# Fitting a minibinder to the edge of an OB fold

The target, a Zn-ribbon domain-containing OB-fold protein: MTTVTTGQAQQYAKPLPRATPDSEPYWQHLKEHRLHIQRCTGCGKFRMYPRPMCDQCYSFEHEWVPASGKGTIYSWGVVHQPVHPAWREEFPFAIVEVELEEGVRLRATMVDVPSEQLSIGMPVEIVYDDVTDEVTLPRFRRAL

The starting 64-residue binder: RYYLYIEFHDPDNDLEALYEIGKHALRLLGISPESFRNMTPEQFVEFLQNGGEFDDDDFYYFYQ

The two are predicted to dock like this:
Amino acid sequence: MTTVTTGQAQQYAKPLPRATPDSEPYWQHLKEHRLHIQRCTGCGKFRMYPRPMCDQCYSFEHEWVPASGKGTIYSWGVVHQPVHPAWREEFPFAIVEVELEEGVRLRATMVDVPSEQLSIGMPVEIVYDDVTDEVTLPRFRRAL
Amino acid sequence: RYYLYIEFHDPDNDLEALYEIGKHALRLLGISPESFRNMTPEQFVEFLQNGGEFDDDDFYYFYQ
């Protein structure tokens, strides 16, 4: 009798996120293909990445708010690493800084668009990449 | 030894945005930002723009 191991563990050899207590809800929602962002209940400020304290009013009280995953490119960086054996064929890739509709920024890898076609203000939407059974990473793609 | 450099595209030169992009790149590659905690954001961004060198000891398997 053969136990079938899913291919994601052998196909995804890159570093994985490990949730902290403060980021665990963010990662759990991503596994459900949902984006949630923190909002300070002391002053109303949205923030990204998950943190225990608001950097504006110093409150530790927050709520998790569903987000659309839609936004526009604010900036990006094209990552080059010419001499790394484990990632050689994965370079170059682009990381986009996306201004979400909710007024916070989220960074993730851009997919399906060559980096030279990226532009400030390009409409993008989140894509949920199930890289393992237990981890889903956000990516962005061009929105039509 | 390994080199990492980033071509940044930000017409406003928003250092916070560039810094966050750089940190995200390190996370994806398994390079701890703590290794560079003594750099200012400007120094960190410049380091990546000019082809930063990393040793094998800077990598680890999980990131936060």

Below, "position" always refers to the binder, while named residues such as W76 belong to the target. Initially, the binder's first strand pairs with the backbone of W76, V78 and H80. Its first helix lies across Y74, I95, R107 and W87, and its tail runs beside L16.

Every structure and binding outcome here is computed, and none is measured. Each candidate mutates the baseline, the best design so far.

## The helix and the W87 loop

What comes of R to M at position 1, Y to E at 2, H to L at 9 and L to F at 29? The originals respectively graze V83, contact V83 through P85, pair with W76 and touch W87.

Result: A predicted loss. Phenylalanine reaches more residues, including V79 and F93, but position 2 gives up H84 and P85, and position 61 unpairs from L16, possibly outweighing that.

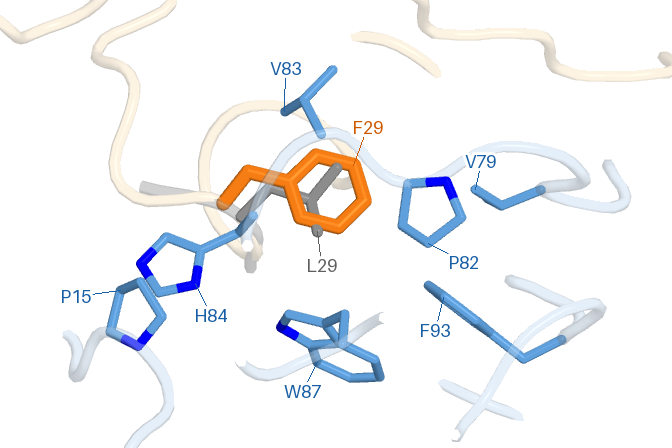
L to F at position 29 (old side chain gray, new orange), with target V79, W87 and F93 in blue. Each close-up shows one of several predicted models, with close polar atoms joined by dashes; the discussion ignores those that don't recur across predictions.

What about H to L at position 9, A to P at 17, L to Y at 28 and L to M at 29? These sit against W76, Y74, I95 and W87.

Result: Predicted affinity falls sharply. Tyrosine trades I95 for W87, F93 and T109, while proline, lacking a backbone NH, may disturb the helix.

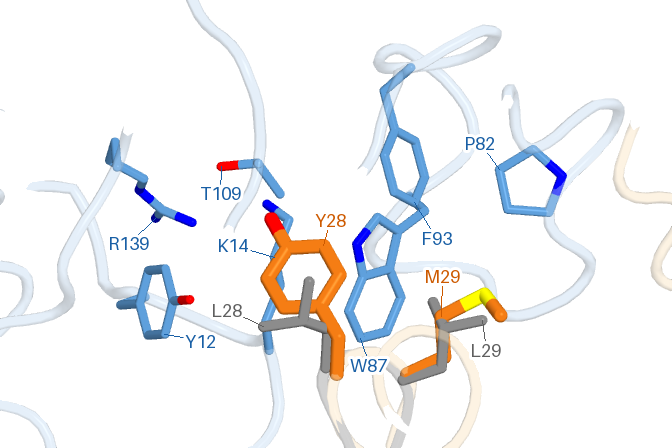
L to Y at position 28 and L to M at 29, with W87, F93 and T109.

How do D to Y at position 10, E to W at 20, I to G at 21 and Y to W at 60 fare? Aspartate touches S75, glutamate salt-bridges R107, isoleucine nestles against W76 and I95, and tyrosine grazes P15.

Result: The modelled interface deteriorates. Position 10 adds W76, but losing the salt bridge and isoleucine's hydrophobic bulk probably costs more.

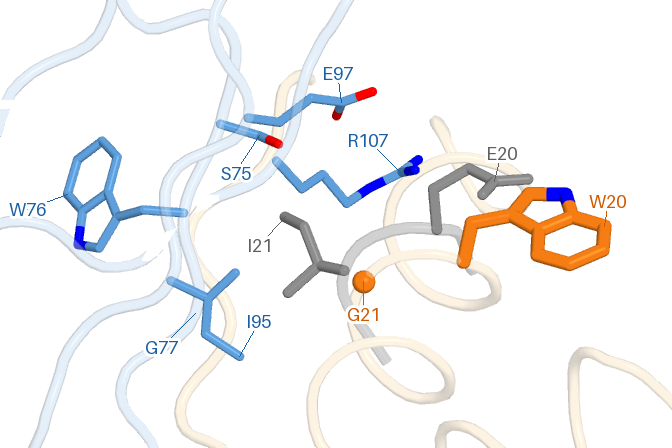
I to G at position 21 and E to W at 20, with W76, I95 and R107.

What follows from Y to F at position 3, H to R at 9, L to F at 29 and F to H at 59? The first brushes P82; the others contact W76, W87 and H84.

Result: This is expected to hurt. Position 29 again spreads its contacts, but 59 leaves H84 and the last strand loses L16, which may offset that.

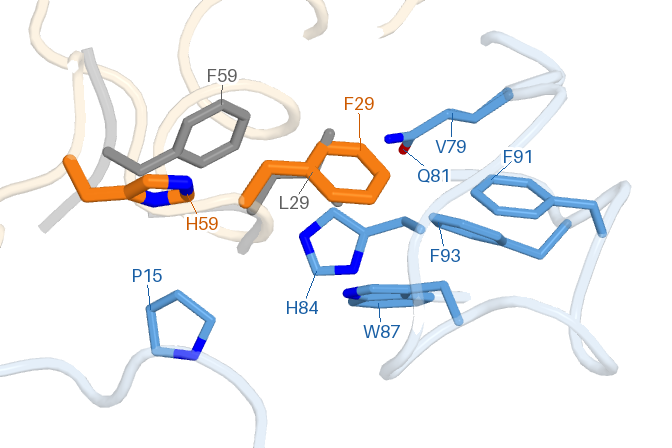
L to F at position 29 and F to H at 59, with H84, W87 and F93.

## Along the paired strands

What happens with Y to R at position 5, D to P at 10 and H to E at 24? Tyrosine pairs with H80, aspartate touches S75, and histidine meets I95 and R107.

Result: Predicted affinity rises, and all three mutations enter the baseline. Proline now touches I120, while the others keep their partners. Proline may stiffen its loop, and glutamate may suit the positive R107, but neither is tested alone.

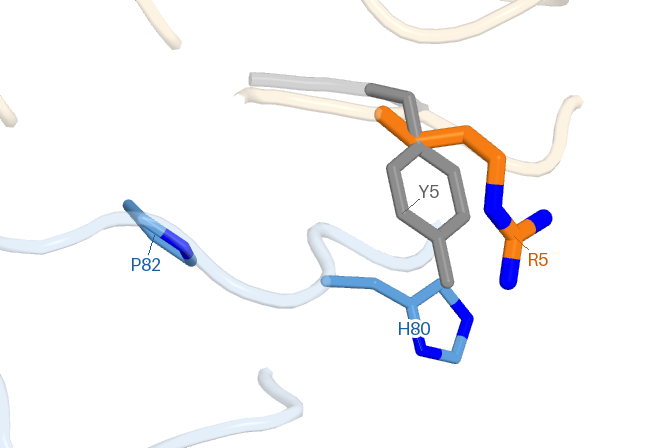
Y to R at position 5, with H80 and P82.

And L to R at position 4, R to Y at 5, E to D at 20 and L to I at 28? The originals graze V79, pair with H80, salt-bridge R107 and touch I95.

Result: A weaker binder is expected. Contacts with Q81, P82 and F93 appear, but aspartate sits near the negative E97, so repulsion may contribute despite the retained salt bridge.

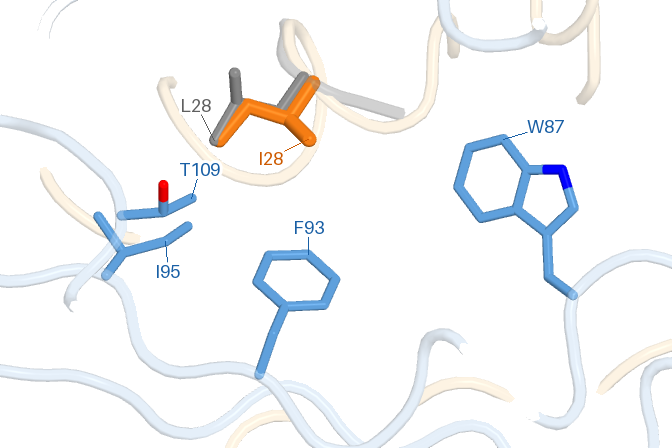
L to I at position 28, with F93 and I95.

What do E to N at position 7, G to N at 51, Y to V at 60 and F to Y at 62 do? Glutamate pairs with V78 and hydrogen-bonds H80, glycine has no lasting contact, and the aromatics skim P15 and L16.

Result: A predicted gain, carried forward whole. Asparagine keeps the V78 pairing, the other three make no stable contact, and position 9 gains a hydrogen bond to S75. Other contacts vanish, leaving the cause unclear.

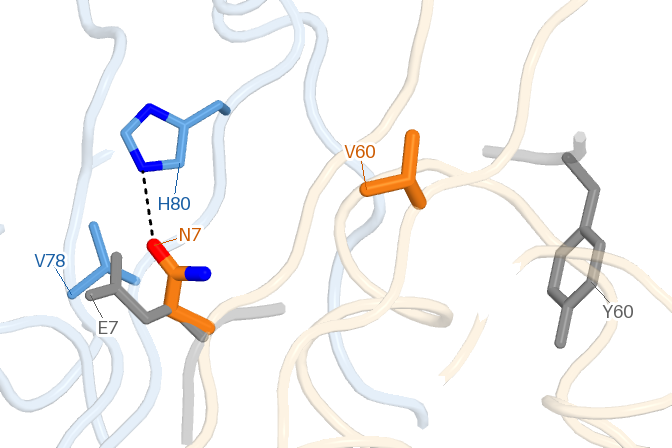
E to N at position 7 and Y to V at 60, with V78 and H80.

What of R to G at position 1, Y to N at 2, Y to R at 19 and D to E at 56? Only position 2 has a consistent partner, V83.

Result: The modelled interface improves, making this the baseline. Positions 1 and 2 merely brush the target, while 9 and 29 gain hydrogen bonds to W76 and H84, suggesting an indirect effect.

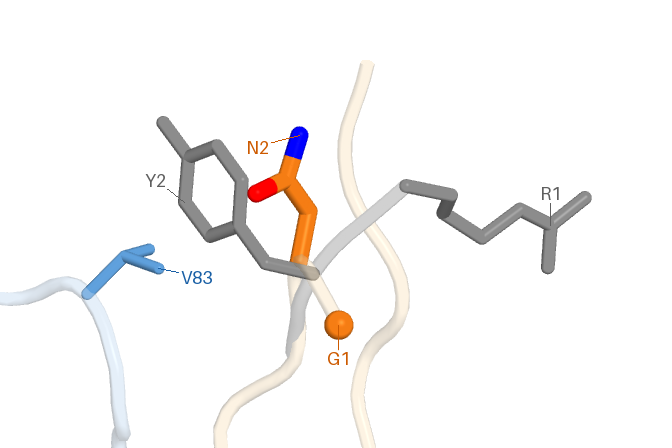
Y to N at position 2 and R to G at 1, with V83.

How about R to W at position 5, N to W at 7, H to M at 9 and L to I at 28? The first three pair with H80, V78 and W76; leucine lies against W87, F93 and I95.

Result: A large predicted loss, with no reliable binding arrangement. Three hydrophobic replacements may not suit this polar face of the binder's strand.

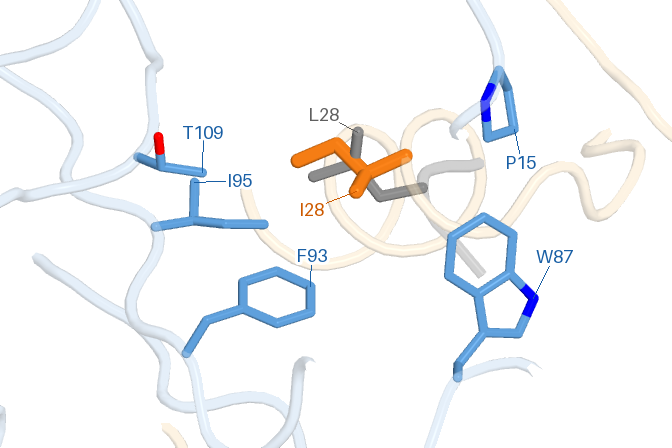
L to I at position 28, with W87, F93 and I95.

## Helix and strand around I95 and W76

What changes with E to K at position 20, E to K at 24, A to F at 25 and R to H at 27? The glutamates meet R107 and I95, alanine grazes V79 and I95, and arginine skims P15 through P17.

Result: Predicted affinity drops steeply, and the binder's placement is uncertain. The lysines may repel R107, and phenylalanine may crowd the interface.

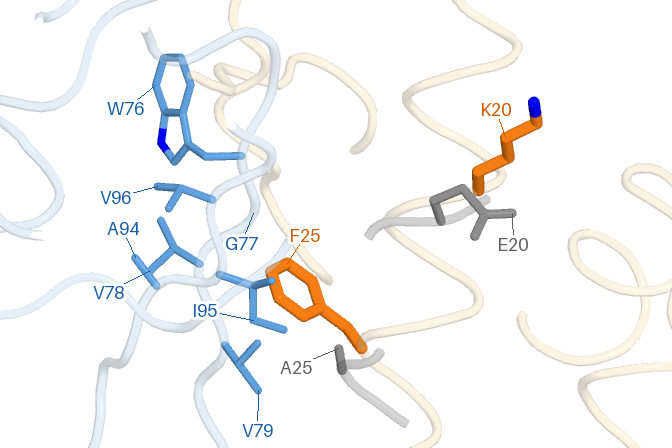
A to F at position 25 and E to K at 20, overlaid on the baseline's pose, with V79 and I95.

Where do Y to L at position 3, H to Y at 9 and E to L at 24 lead? Tyrosine rests on P82, histidine hydrogen-bonds S75 and W76, and glutamate touches I95.

Result: They are expected to hurt badly. Position 9 keeps its backbone pairing and reaches V78, and 24 adds R107. Losing histidine's additional hydrogen bonds and loosening the P82 contact may matter more.

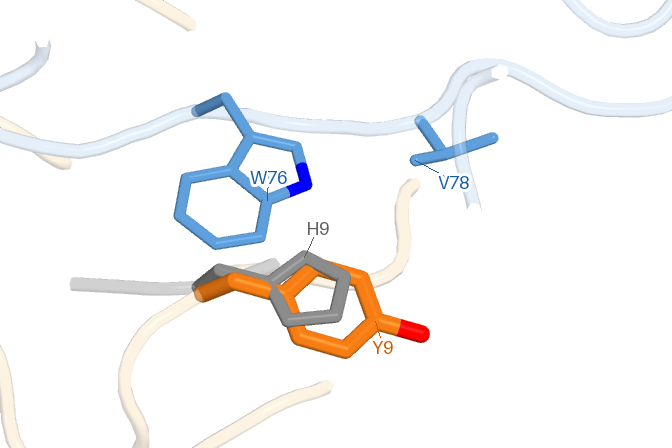
H to Y at position 9, with W76 and V78.

What if G to R at position 1, N to Y at 2, R to Y at 5 and N to E at 7 restore starting residues? The first two graze V83; the others pair with H80 and V78.

Result: A much weaker binder is expected. Pairing survives and position 2 meets H84, but contacts to P82 and Q81 and the S75 bond are lost, suggesting a less well-seated strand.

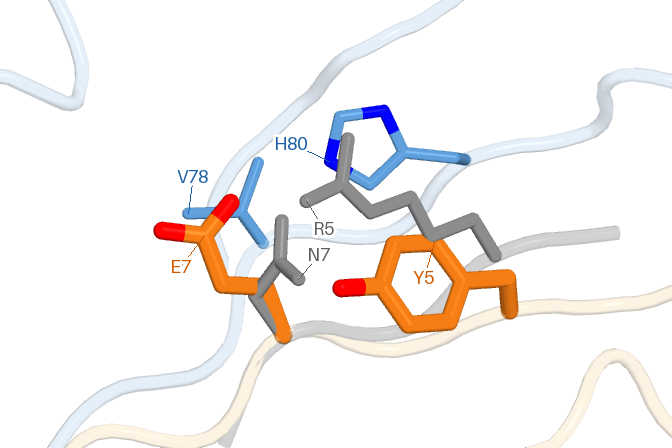
R to Y at position 5 and N to E at 7, with V78 and H80.

## The helix face from Y74 to F93

How do N to P at position 2, A to M at 17, L to Y at 28 and L to F at 29 play out? Asparagine skims V83, alanine touches Y74, and both leucines contact F93.

Result: The modelled interface deteriorates severely, leaving no trustworthy placement. The larger helix side chains may not fit.

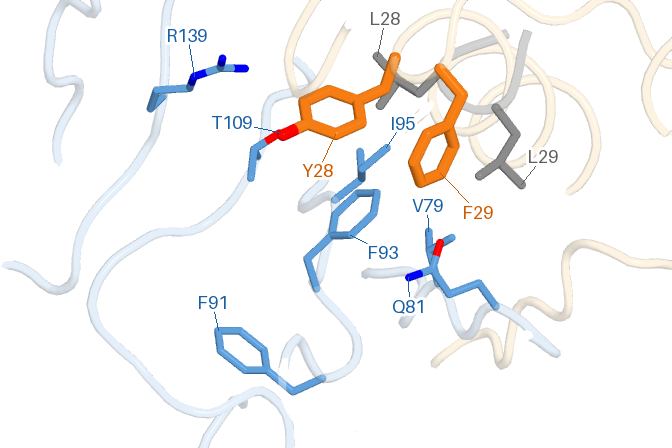
L to Y at position 28 and L to F at 29, with F91, F93 and I95.

What about N to L at position 7, P to E at 10, E to D at 24 and L to A at 29? The first three pair with V78, graze S75 and touch I95; leucine contacts V79, H84, F91 and F93.

Result: Predicted affinity falls. Aspartate gains a salt bridge to R107, but alanine only brushes Q81, probably leaving the hydrophobic patch underfilled.

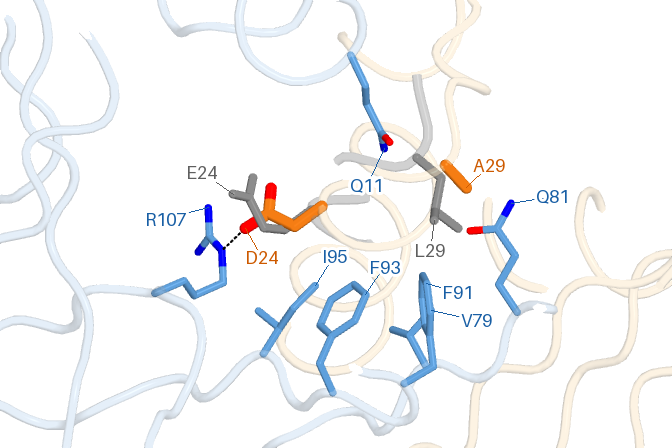
L to A at position 29 and E to D at 24, with V79, F93 and R107.

What comes of R to L at position 5, D to L at 14, L to H at 29 and Y to W at 63? The originals hydrogen-bond H80, Y74, H84 and Q81, with leucine also covering F91 and F93.

Result: A heavy predicted loss, without a dependable geometry. Leucine cannot replace aspartate's side-chain hydrogen bonding, and histidine may be too polar for the aromatic patch.

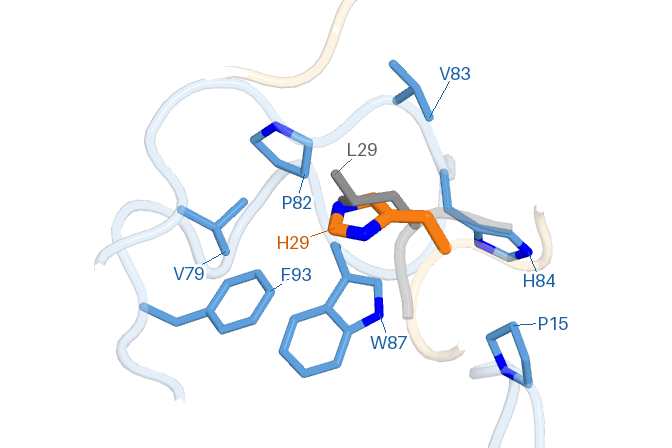
L to H at position 29, with V79, H84 and F93.

And F to M at position 8, E to N at 20 and I to V at 21? Phenylalanine skims W76 and G77, glutamate salt-bridges R107, and isoleucine spans S75, W76, I95 and V96.

Result: Expected binding is far weaker. Methionine makes similarly light contact. Asparagine hydrogen-bonds E97 but forfeits the salt bridge, and valine misses I95 and V96, both plausible costs.

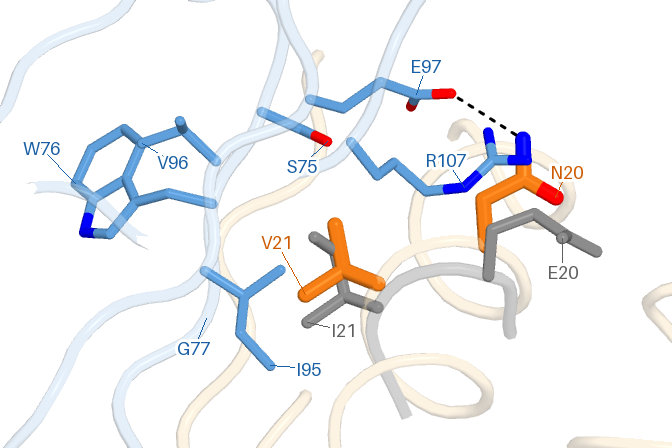
I to V at position 21 and E to N at 20, with I95, E97 and R107.

What follows from F to L at position 8, E to D at 24 and L to Q at 29? These graze W76, touch I95 and cover the F93 patch.

Result: Predicted affinity plunges. Aspartate again salt-bridges R107, but glutamine leaves V79, F91 and F93 for the backbone of V83 and H84, likely a poor exchange.

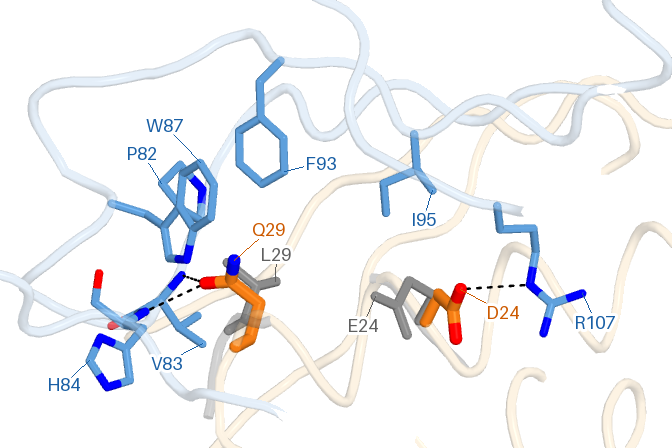
L to Q at position 29 and E to D at 24, with V83, H84 and R107.

How do L to T at position 4, A to E at 25, R to M at 27 and L to I at 29 fare? The leucines contact Q81 and the F93 patch, alanine grazes V79 and I95, and arginine skims L16.

Result: This is expected to hurt greatly, and no credible bound position emerges. A charge beside the hydrophobic V79 and I95 is one possible cause.

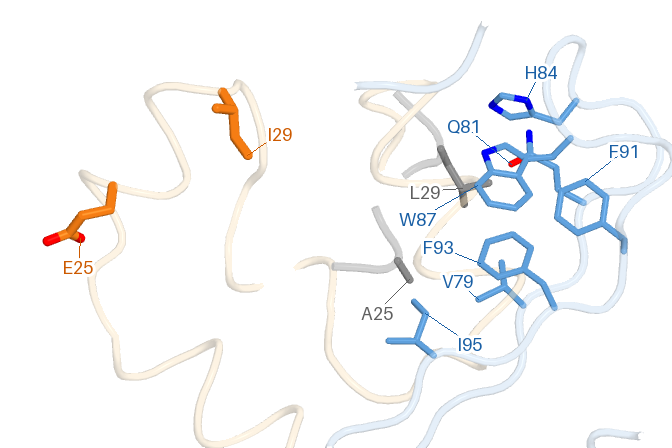
L to I at position 29 and A to E at 25, overlaid on the baseline's pose, with V79, F93 and I95.

## The whole interface

The best design combines the three retained sets of mutations: GNYLRINFHPPDNDLEALREIGKEALRLLGISPESFRNMTPEQFVEFLQNNGEFDEDDFVYYYQ

It is predicted to bind far better than the start, with a confidently modelled interface.

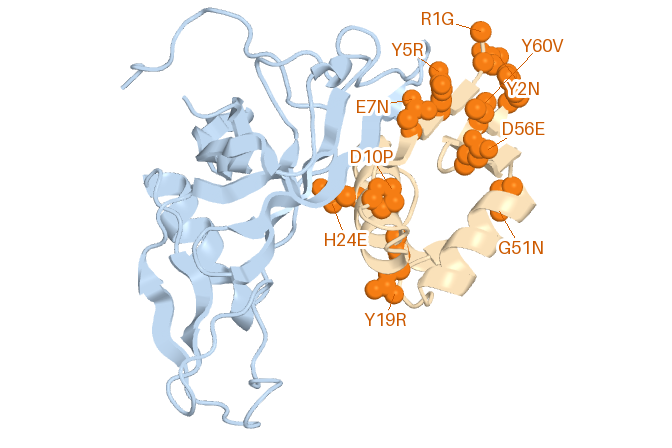
The final complex, with the target pale blue, the binder pale orange and side chains changed from the start as orange spheres.

Because mutations come in groups, individual preferences remain inferences. The predictions favor a strand pairing with H80, V78 and W76 through positions 5, 7 and 9, carrying polar arginine, asparagine and histidine. Tyrosines at 3 and 63 cover the stretch from Q81 to V83, while proline at 11, aspartate at 14 and alanine at 17 meet Y74.

On the helix, they favor glutamate at 20 for R107, another nearby at 24, isoleucine at 21 spanning W76 and I95, a small residue at 25, and leucines at 28 and 29 against the aromatic patch. They disfavor candidates that put lysines near R107, shrink position 21, add bulk or charge at 25, or make 29 small, polar or aromatic, even when new contacts appear.